# Redesigning a nanobody against CbiX

The target is the cobalamin biosynthesis protein CbiX from Betaproteobacteria.

Target sequence: MKTALILFAHGARDPEWANPMRRVQAVVRQRVTDVPVELAFLEFMTPALPECAAQLVGAGAKKVVILPMFIARGGHLKNEAPEILATLRSTYPDVEFSMSGPIGENELVIQAMATAGLELAGL

Starting nanobody, numbered sequentially along its chain: EVQLLESGGGLVQPGGSLRLSCAASGRISSNYVMGWFRQAPGKGREFVATIESIGGTAYYGDSVKGRFTISRDNSKNTAYLQMNSLRAEDTAVYYCAAIVLVSGDGGYFRLIAYWGQGTQVTVSS

Backbone model:
């Protein structure tokens, strides 16, 4: 089964906005083999989520995992994820789609933000 | 709301060609994909081809790669599927789709697929 990962971020008109996300993409790519890792955006930047999904399915992906690169929108995203997944699954019925909770709700990320925040505040 | 109208289907001999058109009406925001899907009798829907709204990058299913070409005319909001070297297994109802990501206030977003009514392609000697 060919698996692909979409890092799904908000986007901005400033092209440098995505640089931290591109750094995450590069690190993930270094740590996996034979797994495409692509960055997709909600607004302002390309590719958008539908374009990214089309690219990966066209390249032969049979399983697509979507990781929302958001901090504070976990509850809202959870409420919207079933509808987004239903659309993707009905569009590409031979492909398995899943969406995780937003990365900001992950305990490793929470601990890293707290540690970095204390250092920045000189505490 | 987006409405999609397919045309260009018909009966053709094996090895022949057809060109499908899909005209979109209504307002489509940026960041969407247009494409073609097909469904043969007794089978599930199969991805055929998609094309991005910006840049025009095209993607193809394995069964049609090298034989079909998708293109678009942005001034007419229309996508085209050139189908060459047609085979009996290409017989299906072909559906145009537009797949749109819509954002709203408060960070809510939705992915919406709009579908045409389909056009029959029959490859038979």
């Amino acid at each position: 089964m060919k698996t692909a990962l979409i890092l799904f971020a908000h986007g901005a008109r400033d092209p440098e906005w995505a640089n931290p996300m591109r750094r995450v993409q590069a690190v993930v790519r270094q740590r996996v083999t034979d797994v495409p890792v692509e960055l997709a955006f909600l607004e302002f930047m390309t590719p958008a989520l539908p374009e990214c999904a089309a690219q990966l399915v066209g390249a032969g992906a049979k399983k697509v995992v979507i990781l929302p690169m958001f901090i504070a929108r976990g509850g809202h995203l959870k409420n919207e994820a079933p509808e987004i997944l239903a659309t993707l699954r009905s569009t590409y019925p031979d492909v398995e789609f899943s969406m995780s909770g937003p990365i900001g709700e992950n305990e490793l990320v929470i601990q890293a933000m707290a540690t970095a925040g204390l250092e920045l505040a000189g505490l | 709301e987006v409405q999609l109208l397919e045309s260009g289907g018909g009966l053709v001999q094996p090895g022949g060609s057809l060109r499908l058109s899909c005209a979109a009406s209504g307002r489509i925001s940026s960041n969407y994909v247009m494409g073609w899907f097909r469904q043969a009798p007794g089978k599930g829907r199969e991805f055929v081809a998609t094309i991005e709204s910006i840049g025009g990058t095209a993607y193809y299913g394995d069964s049609v790669k090298g034989r079909f070409t998708i293109s678009r005319d942005n001034s007419k909001n229309t996508a085209y599927l050139q189908m060459n070297s047609l085979r009996a297994e290409d017989t299906a109802v072909y559906y145009c789709a537009a797949i749109v990501l819509v954002s709203g206030d408060g960070g809510y977003f939705r992915l919406i697929a709009y579908w045409g009514q389909g056009t029959q392609v029959t490859v038979s000697s």

All structures and binding effects described here are computed predictions, not measurements.

## Trial 1

Are I99→L and L111→F expected to increase the binder's affinity? No, a large decrease is expected. In the starting binder's CDR3 loop, I99 rests against target P50 and T91, while L111 sits in a largely hydrophobic patch of target P50, I84, T87 and L88. Both substitutions stay nonpolar, but the variant cannot be placed reliably on the target, leaving the cause unclear.

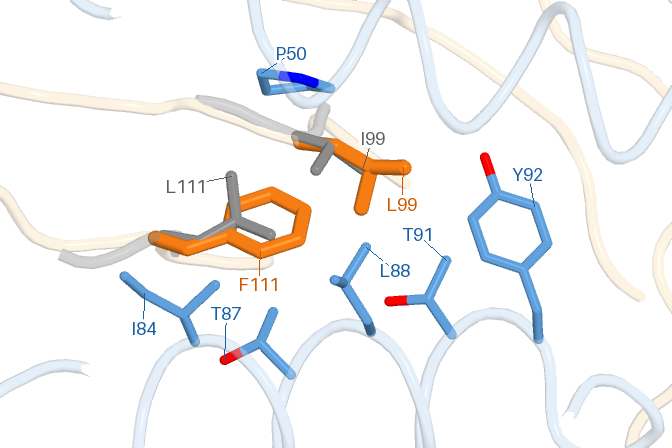
Binder substitutions L111→F and I99→L near target P50, I84, L88 and T91, with old side chains gray, new ones orange and target residues blue. In every panel, a dashed line is a polar contact in that particular model; the text goes by what most predictions agree on, which may be fewer bonds.

## Trial 2

How do Y59→K and L101→F alter the interaction? They are predicted to weaken it severely. Binder Y59, in CDR2, lies against target A54 and Q55, and binder L101, in CDR3, meets target F8, L42 and P50. Losing the first ring or crowding the second site could be responsible, but no dependable complex emerges to show which.

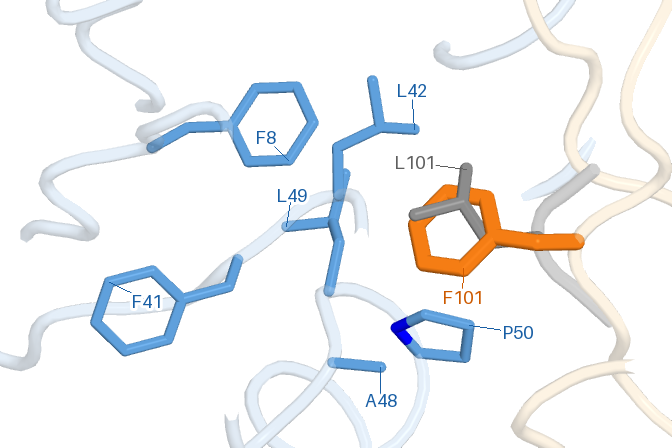
L101→F beside target F8, L42 and P50.

## Trial 3

What do Y108→R and F109→Y do to affinity? They raise it in the prediction, and both are carried forward. At CDR3 position 109, the binder trades contacts with target F8, R73, L77 and I84 for E43 and H76, keeping L42 and gaining a hydrogen bond to E43. Binder R108 loses the old tyrosine's hydrogen bond to target H76 but stays against E80. A hydroxyl and a positive charge may both suit these glutamates.

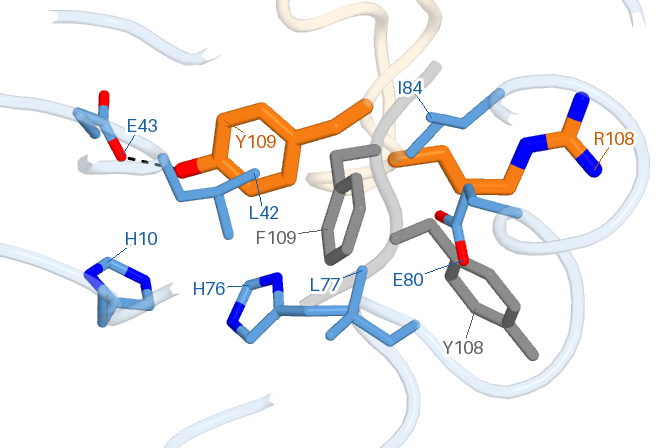
F109→Y and Y108→R among target L42, E43, H76 and E80.

## Trial 4

Do V102→F, S103→R, L111→F and I112→T make this a better binder? Yes, binding is predicted to improve, and all four CDR3 substitutions stay. Binder R103 forms a salt bridge with target E43, where serine had no lasting contact. Binder F111 keeps leucine's partners, reaches target L49 and adds a hydrogen bond from its backbone to target E83. Binder positions 102 and 112 hardly engage the target, so the charge pair and fuller patch are the likelier contributors.

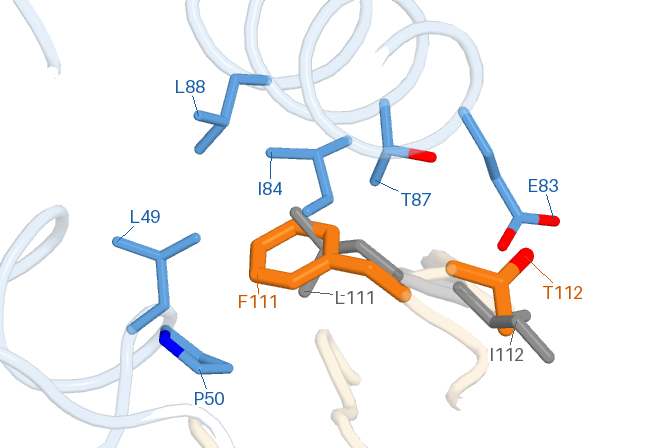
L111→F and I112→T with target L49, P50, E83 and T87.

## Trial 5

Are N31→K and G107→W expected to increase affinity? No, a steep drop is expected. Binder N31, in CDR1, only grazes target A48 and E51, as binder G107 does target H76. The variant has no reliable binding position, and such faint contacts do not explain why. Perhaps CDR3 needs glycine's flexibility.

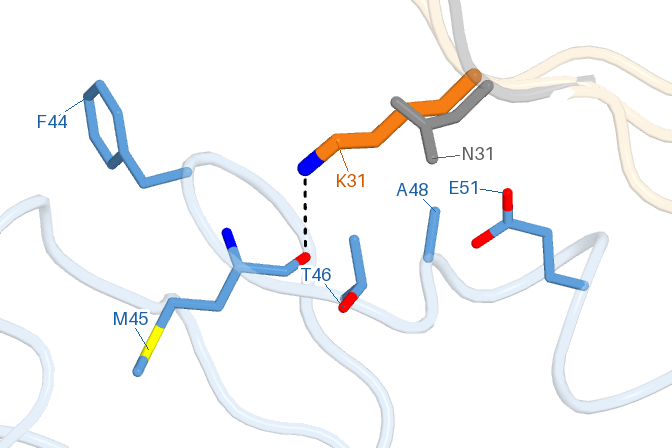
N31→K near target T46, A48 and E51.

## Trial 6

How do Y59→F and T112→V alter the interaction? The modelled interaction is greatly diminished, with no convincing bound arrangement. Each substitution removes a binder hydroxyl, from Y59 against target A54 and Q55 and from T112 at the edge of target T87. Neither residue was hydrogen bonded to the target, so the contacts leave this loss unexplained.

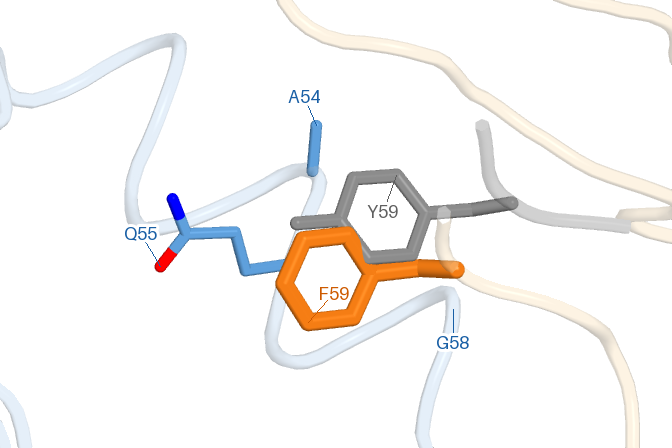
Y59→F beside target A54, Q55 and G58.

## Trial 7

What do Y59→W and R108→E do to affinity? They are predicted to lower it. The binder's larger ring keeps target Q55 but leaves A54 for G58 and A59, and binder W115 loses touch with target T91. Binder E108 also puts a negative charge near target E80, though contact is slight. Either shifted packing or repulsion could be the cost.

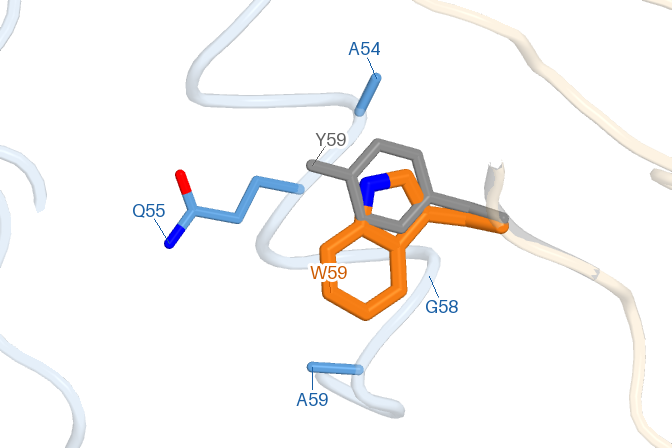
Y59→W with target A54, Q55, G58 and A59.

## Trial 8

Do V33→I, I99→Y, R103→I and F111→L make this a better binder? No, the prediction is a far worse one, with no trustworthy placement. Isoleucine cannot replace binder R103's salt bridge to target E43, and the ring that reached target L49 is gone. Meanwhile binder V33, against target P50 and E51, and binder I99, against target T91, both grow. Any of these could contribute.

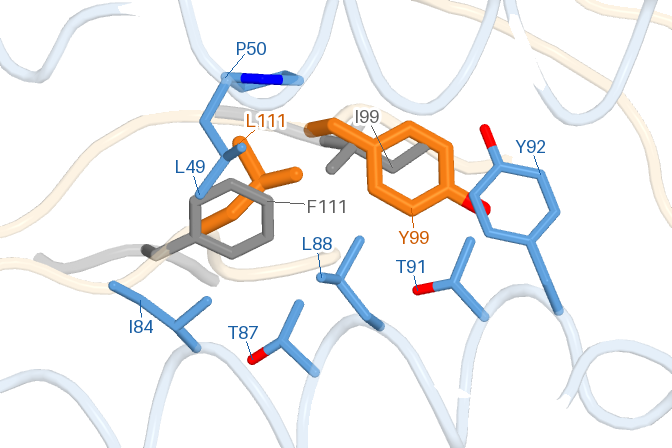
F111→L and I99→Y, overlaid on the earlier design's pose, near target L49, P50, L88 and T91.

## Trial 9

Are V33→A and R103→K expected to increase affinity? No, a decrease is expected. Binder K103 preserves the salt bridge to target E43, but the smaller binder A33 keeps target P50 while losing E51. Other contacts shift both ways: binder S53 gains a hydrogen bond to target E51, while binder F47 leaves target V57 and Y92. Thinner packing at 33 is a plausible cause, though lysine may share the blame.

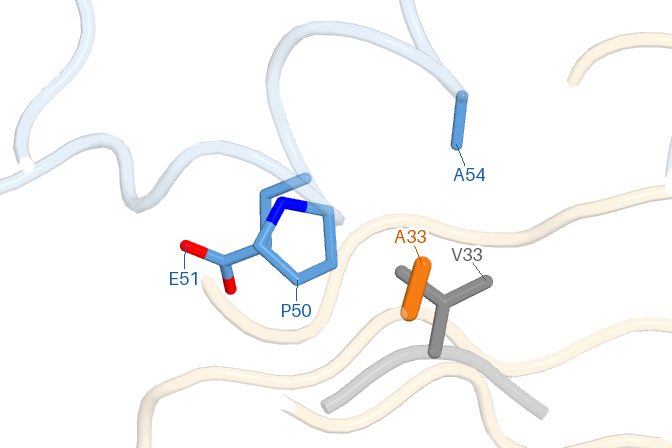
V33→A beside target P50, E51 and A54.

## Trial 10

How does E52→L alter the interaction? It is predicted to enhance it, giving the best design so far. Binder E52, in CDR2, held its negative charge close to target E51. Leucine still touches that helix residue but is neutral, so relief of repulsion is the likely reason. Binder S53 also gains a hydrogen bond to target E51, although binder F47 loses target V57 and Y92.

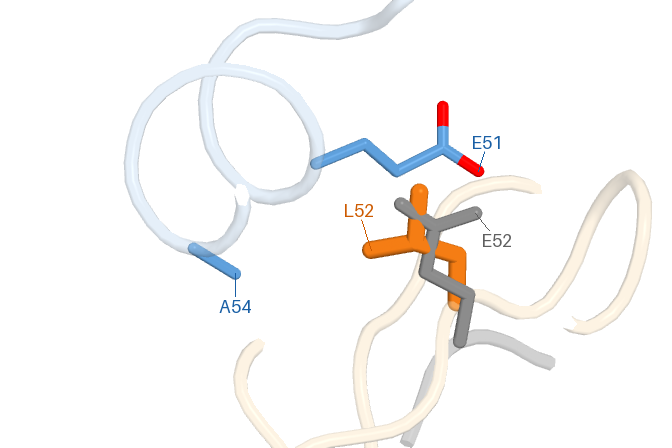
E52→L next to target E51 and A54.

## Trial 11

What do L52→F, Y59→E, I99→L and Y109→N do to affinity? They sharply lower the computed affinity, and no clear binding mode remains. The binder gives up one tyrosine against target Q55 and G58 and another against target L42, E43, H76 and E80. Losing those rings may matter most, but the changes at binder 52 and 99, beside target E51 and T91 respectively, cannot be excluded.

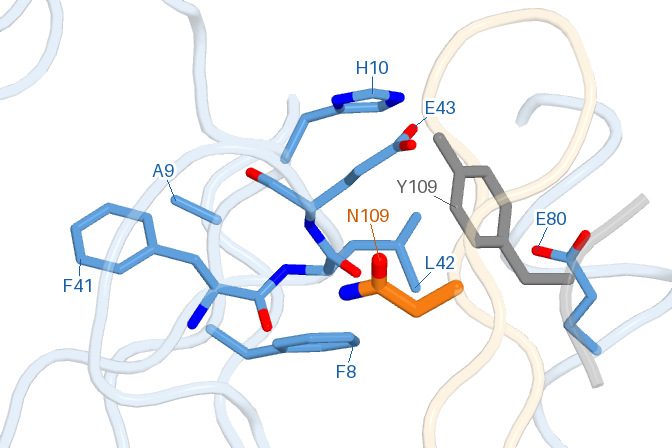
Y109→N, superimposed on the earlier design's pose, with target H10, L42, E43 and E80.

## Trial 12

Do I54→S and G55→D make this a better binder? Yes, according to the prediction, and both CDR2 substitutions are kept. Binder I54 only brushed target T46 and E51, whereas S54 hydrogen bonds to E51 through both side chain and backbone, taking over from binder S53. A small polar residue seems well matched to that carboxylate. Binder D55 makes no lasting contact, while binder N31 now meets target E51 and binder I99 regains target P50.

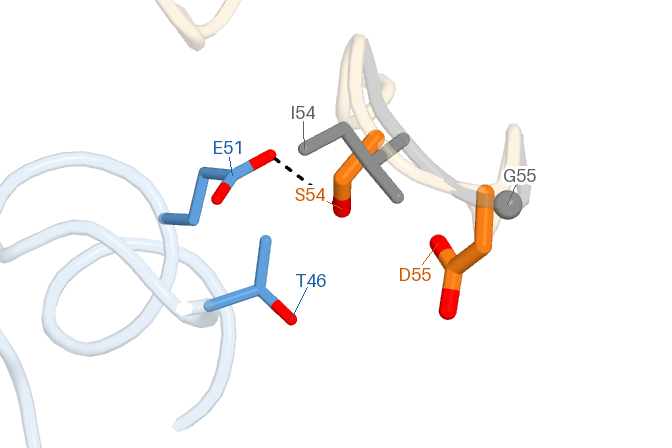
I54→S and G55→D near target T46 and E51.

## Trial 13

Are I99→L and G106→S expected to increase affinity? No, little change is expected, and neither is kept. Binder L99 holds target T91 and swaps P50 for Y92, which may be an even trade. Binder position 106 has no stable partner either way. The salt bridge from binder R103 to target E43 disappears, suggesting that it is dispensable here.

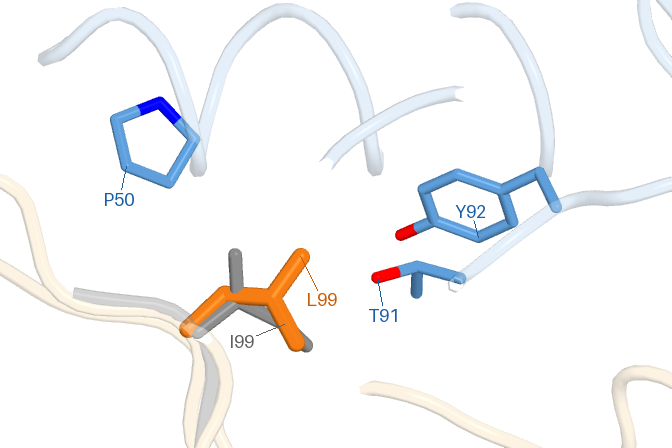
I99→L among target P50, T91 and Y92.

## Trial 14

How do N31→I and I99→L alter the interaction? The predicted interaction is enhanced, and both join the best design so far. This time binder L99 retains target P50 as well as T91. Binder position 31 lets go of target E51, but its neighbor Y32 settles against target A48, P50 and E51. Binder R103 again loses its salt bridge. Since I99→L brought no gain alongside G106→S, a CDR1 rearrangement is a reasonable, unproven explanation.

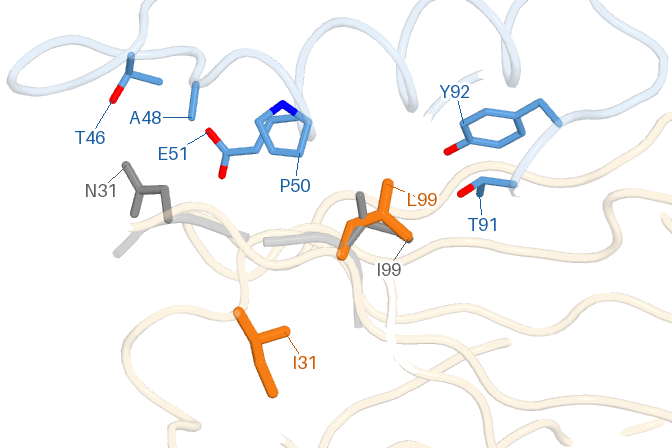
I99→L and N31→I with target A48, P50, E51 and T91.

## Trial 15

What do Y59→F and F111→W do to affinity? They are predicted to lower it greatly. Binder W111 fills the same patch as phenylalanine but loses its backbone hydrogen bond to target E83. Binder F59 slips off target A54, and binder L99 off target P50. Tryptophan may be too bulky, although Y59→F also featured in the large loss of trial 6.

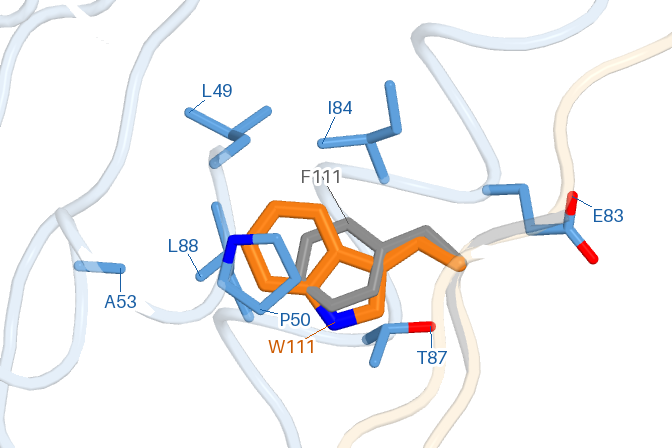
F111→W among target L49, P50, E83, I84 and L88.

## Trial 16

Do S53→N, Y59→G, Y109→Q and R110→N make this a better binder? No, a much worse one is predicted, without a credible complex. Binder S53 only skims target E51, but the other substitutions remove the ring against target A54, Q55 and G58, the ring against target H10, L42 and E43, and the charge paired with target E83. Together, those losses probably strip away too much of the interface.

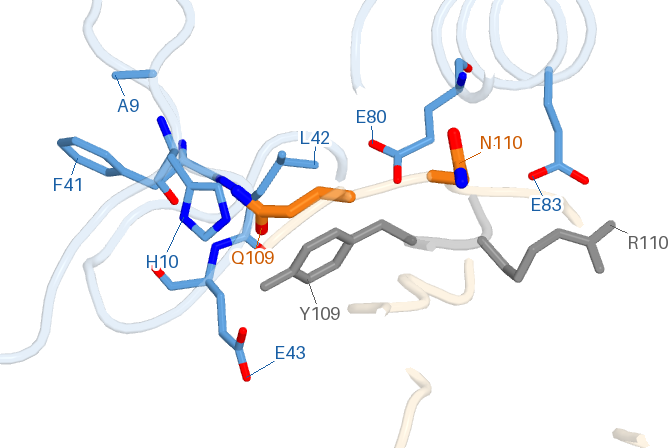
Y109→Q and R110→N, overlaid on the earlier design's pose, near target H10, L42, E43 and E83.

## Trial 17

Are R108→S and Y109→F expected to increase affinity? No, it is expected to fall. Without its hydroxyl, binder F109 loses the hydrogen bond to target E43 and exchanges H10 and E43 for I84. Binder S108 loses arginine's hydrogen bond to the backbone of target N79 and scarcely reaches E80. Binder R103 recovers its salt bridge to target E43, apparently without making up the difference.

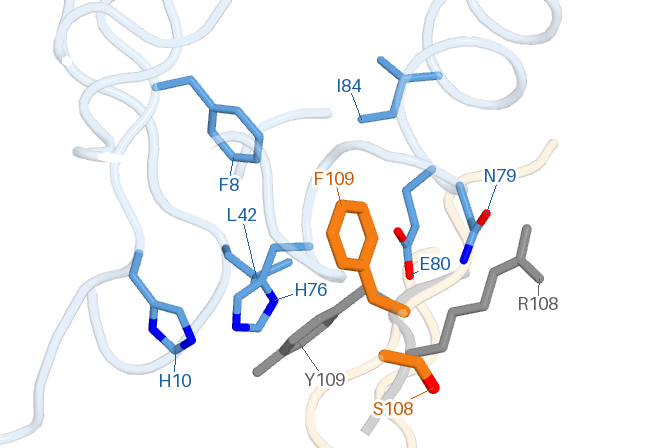
Y109→F and R108→S with target H10, L42, N79, E80 and I84.

## Trial 18

How do V33→I, S54→L, Y59→N and R110→S alter the interaction? It is predicted to be far weaker, and the binder's position becomes uncertain. The binder loses the hydroxyl bonded to target E51, the ring against target A54, Q55 and G58, and the charge facing target E83, while gaining bulk beside target P50. Each is a plausible cost, but their effects cannot be separated.

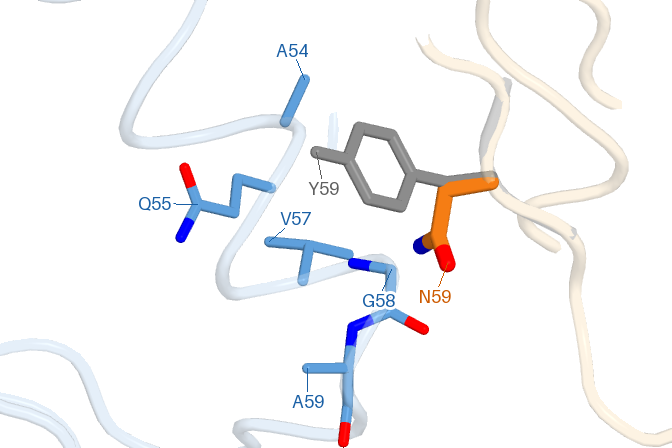
Y59→N, superimposed on the earlier design's pose, beside target A54, Q55 and G58.

## The final design

The best design overall comes from trial 14 and is predicted to bind far better than the starting nanobody, with a confidently modelled interface. It carries N31→I, E52→L, I54→S, G55→D, I99→L, V102→F, S103→R, Y108→R, F109→Y, L111→F and I112→T.

Final sequence: EVQLLESGGGLVQPGGSLRLSCAASGRISSIYVMGWFRQAPGKGREFVATILSSDGTAYYGDSVKGRFTISRDNSKNTAYLQMNSLRAEDTAVYYCAALVLFRGDGGRYRFTAYWGQGTQVTVSS

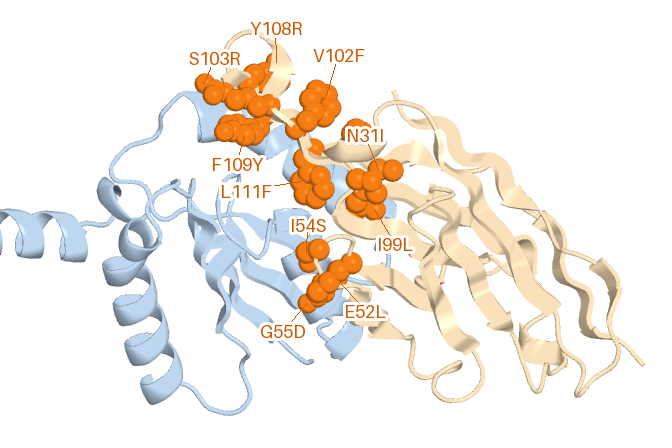
The whole final complex, with the target pale blue, the binder pale orange and side chains that differ from the start as orange spheres.

## What this target wants from a binder

The predictions favor nonpolar side chains around target P50 and the helix carrying I84, T87, L88 and T91. Binder F111 fills that patch, with Y32, V33, L99 and L101 also gathered around the target's proline. From the binder's framework, F37 and W115 cover target T91, and R45 hydrogen bonds to the backbone of target S90.

Around this core, the predictions favor partners suited to the target's glutamates. Near target E51, that means neutral leucine at binder 52, the only substitution tested alone, and a small hydrogen bond donor at 54. In CDR3, it means tyrosine at 109 bonding to target E43, with arginines at 108 and 110 facing target E80 and E83. The salt bridge from binder R103 appears optional.

The predictions argue against acidic side chains beside the target's glutamates, shrinking binder V33, enlarging F111 to tryptophan, or removing the ring at 109 or the charge at 110. They also favor keeping binder Y59 against target A54, Q55 and G58, since every variant that replaced it fared worse. Apart from the charge at 52, these cautions rest on combined substitutions, so they mark risks without assigning blame to any single change.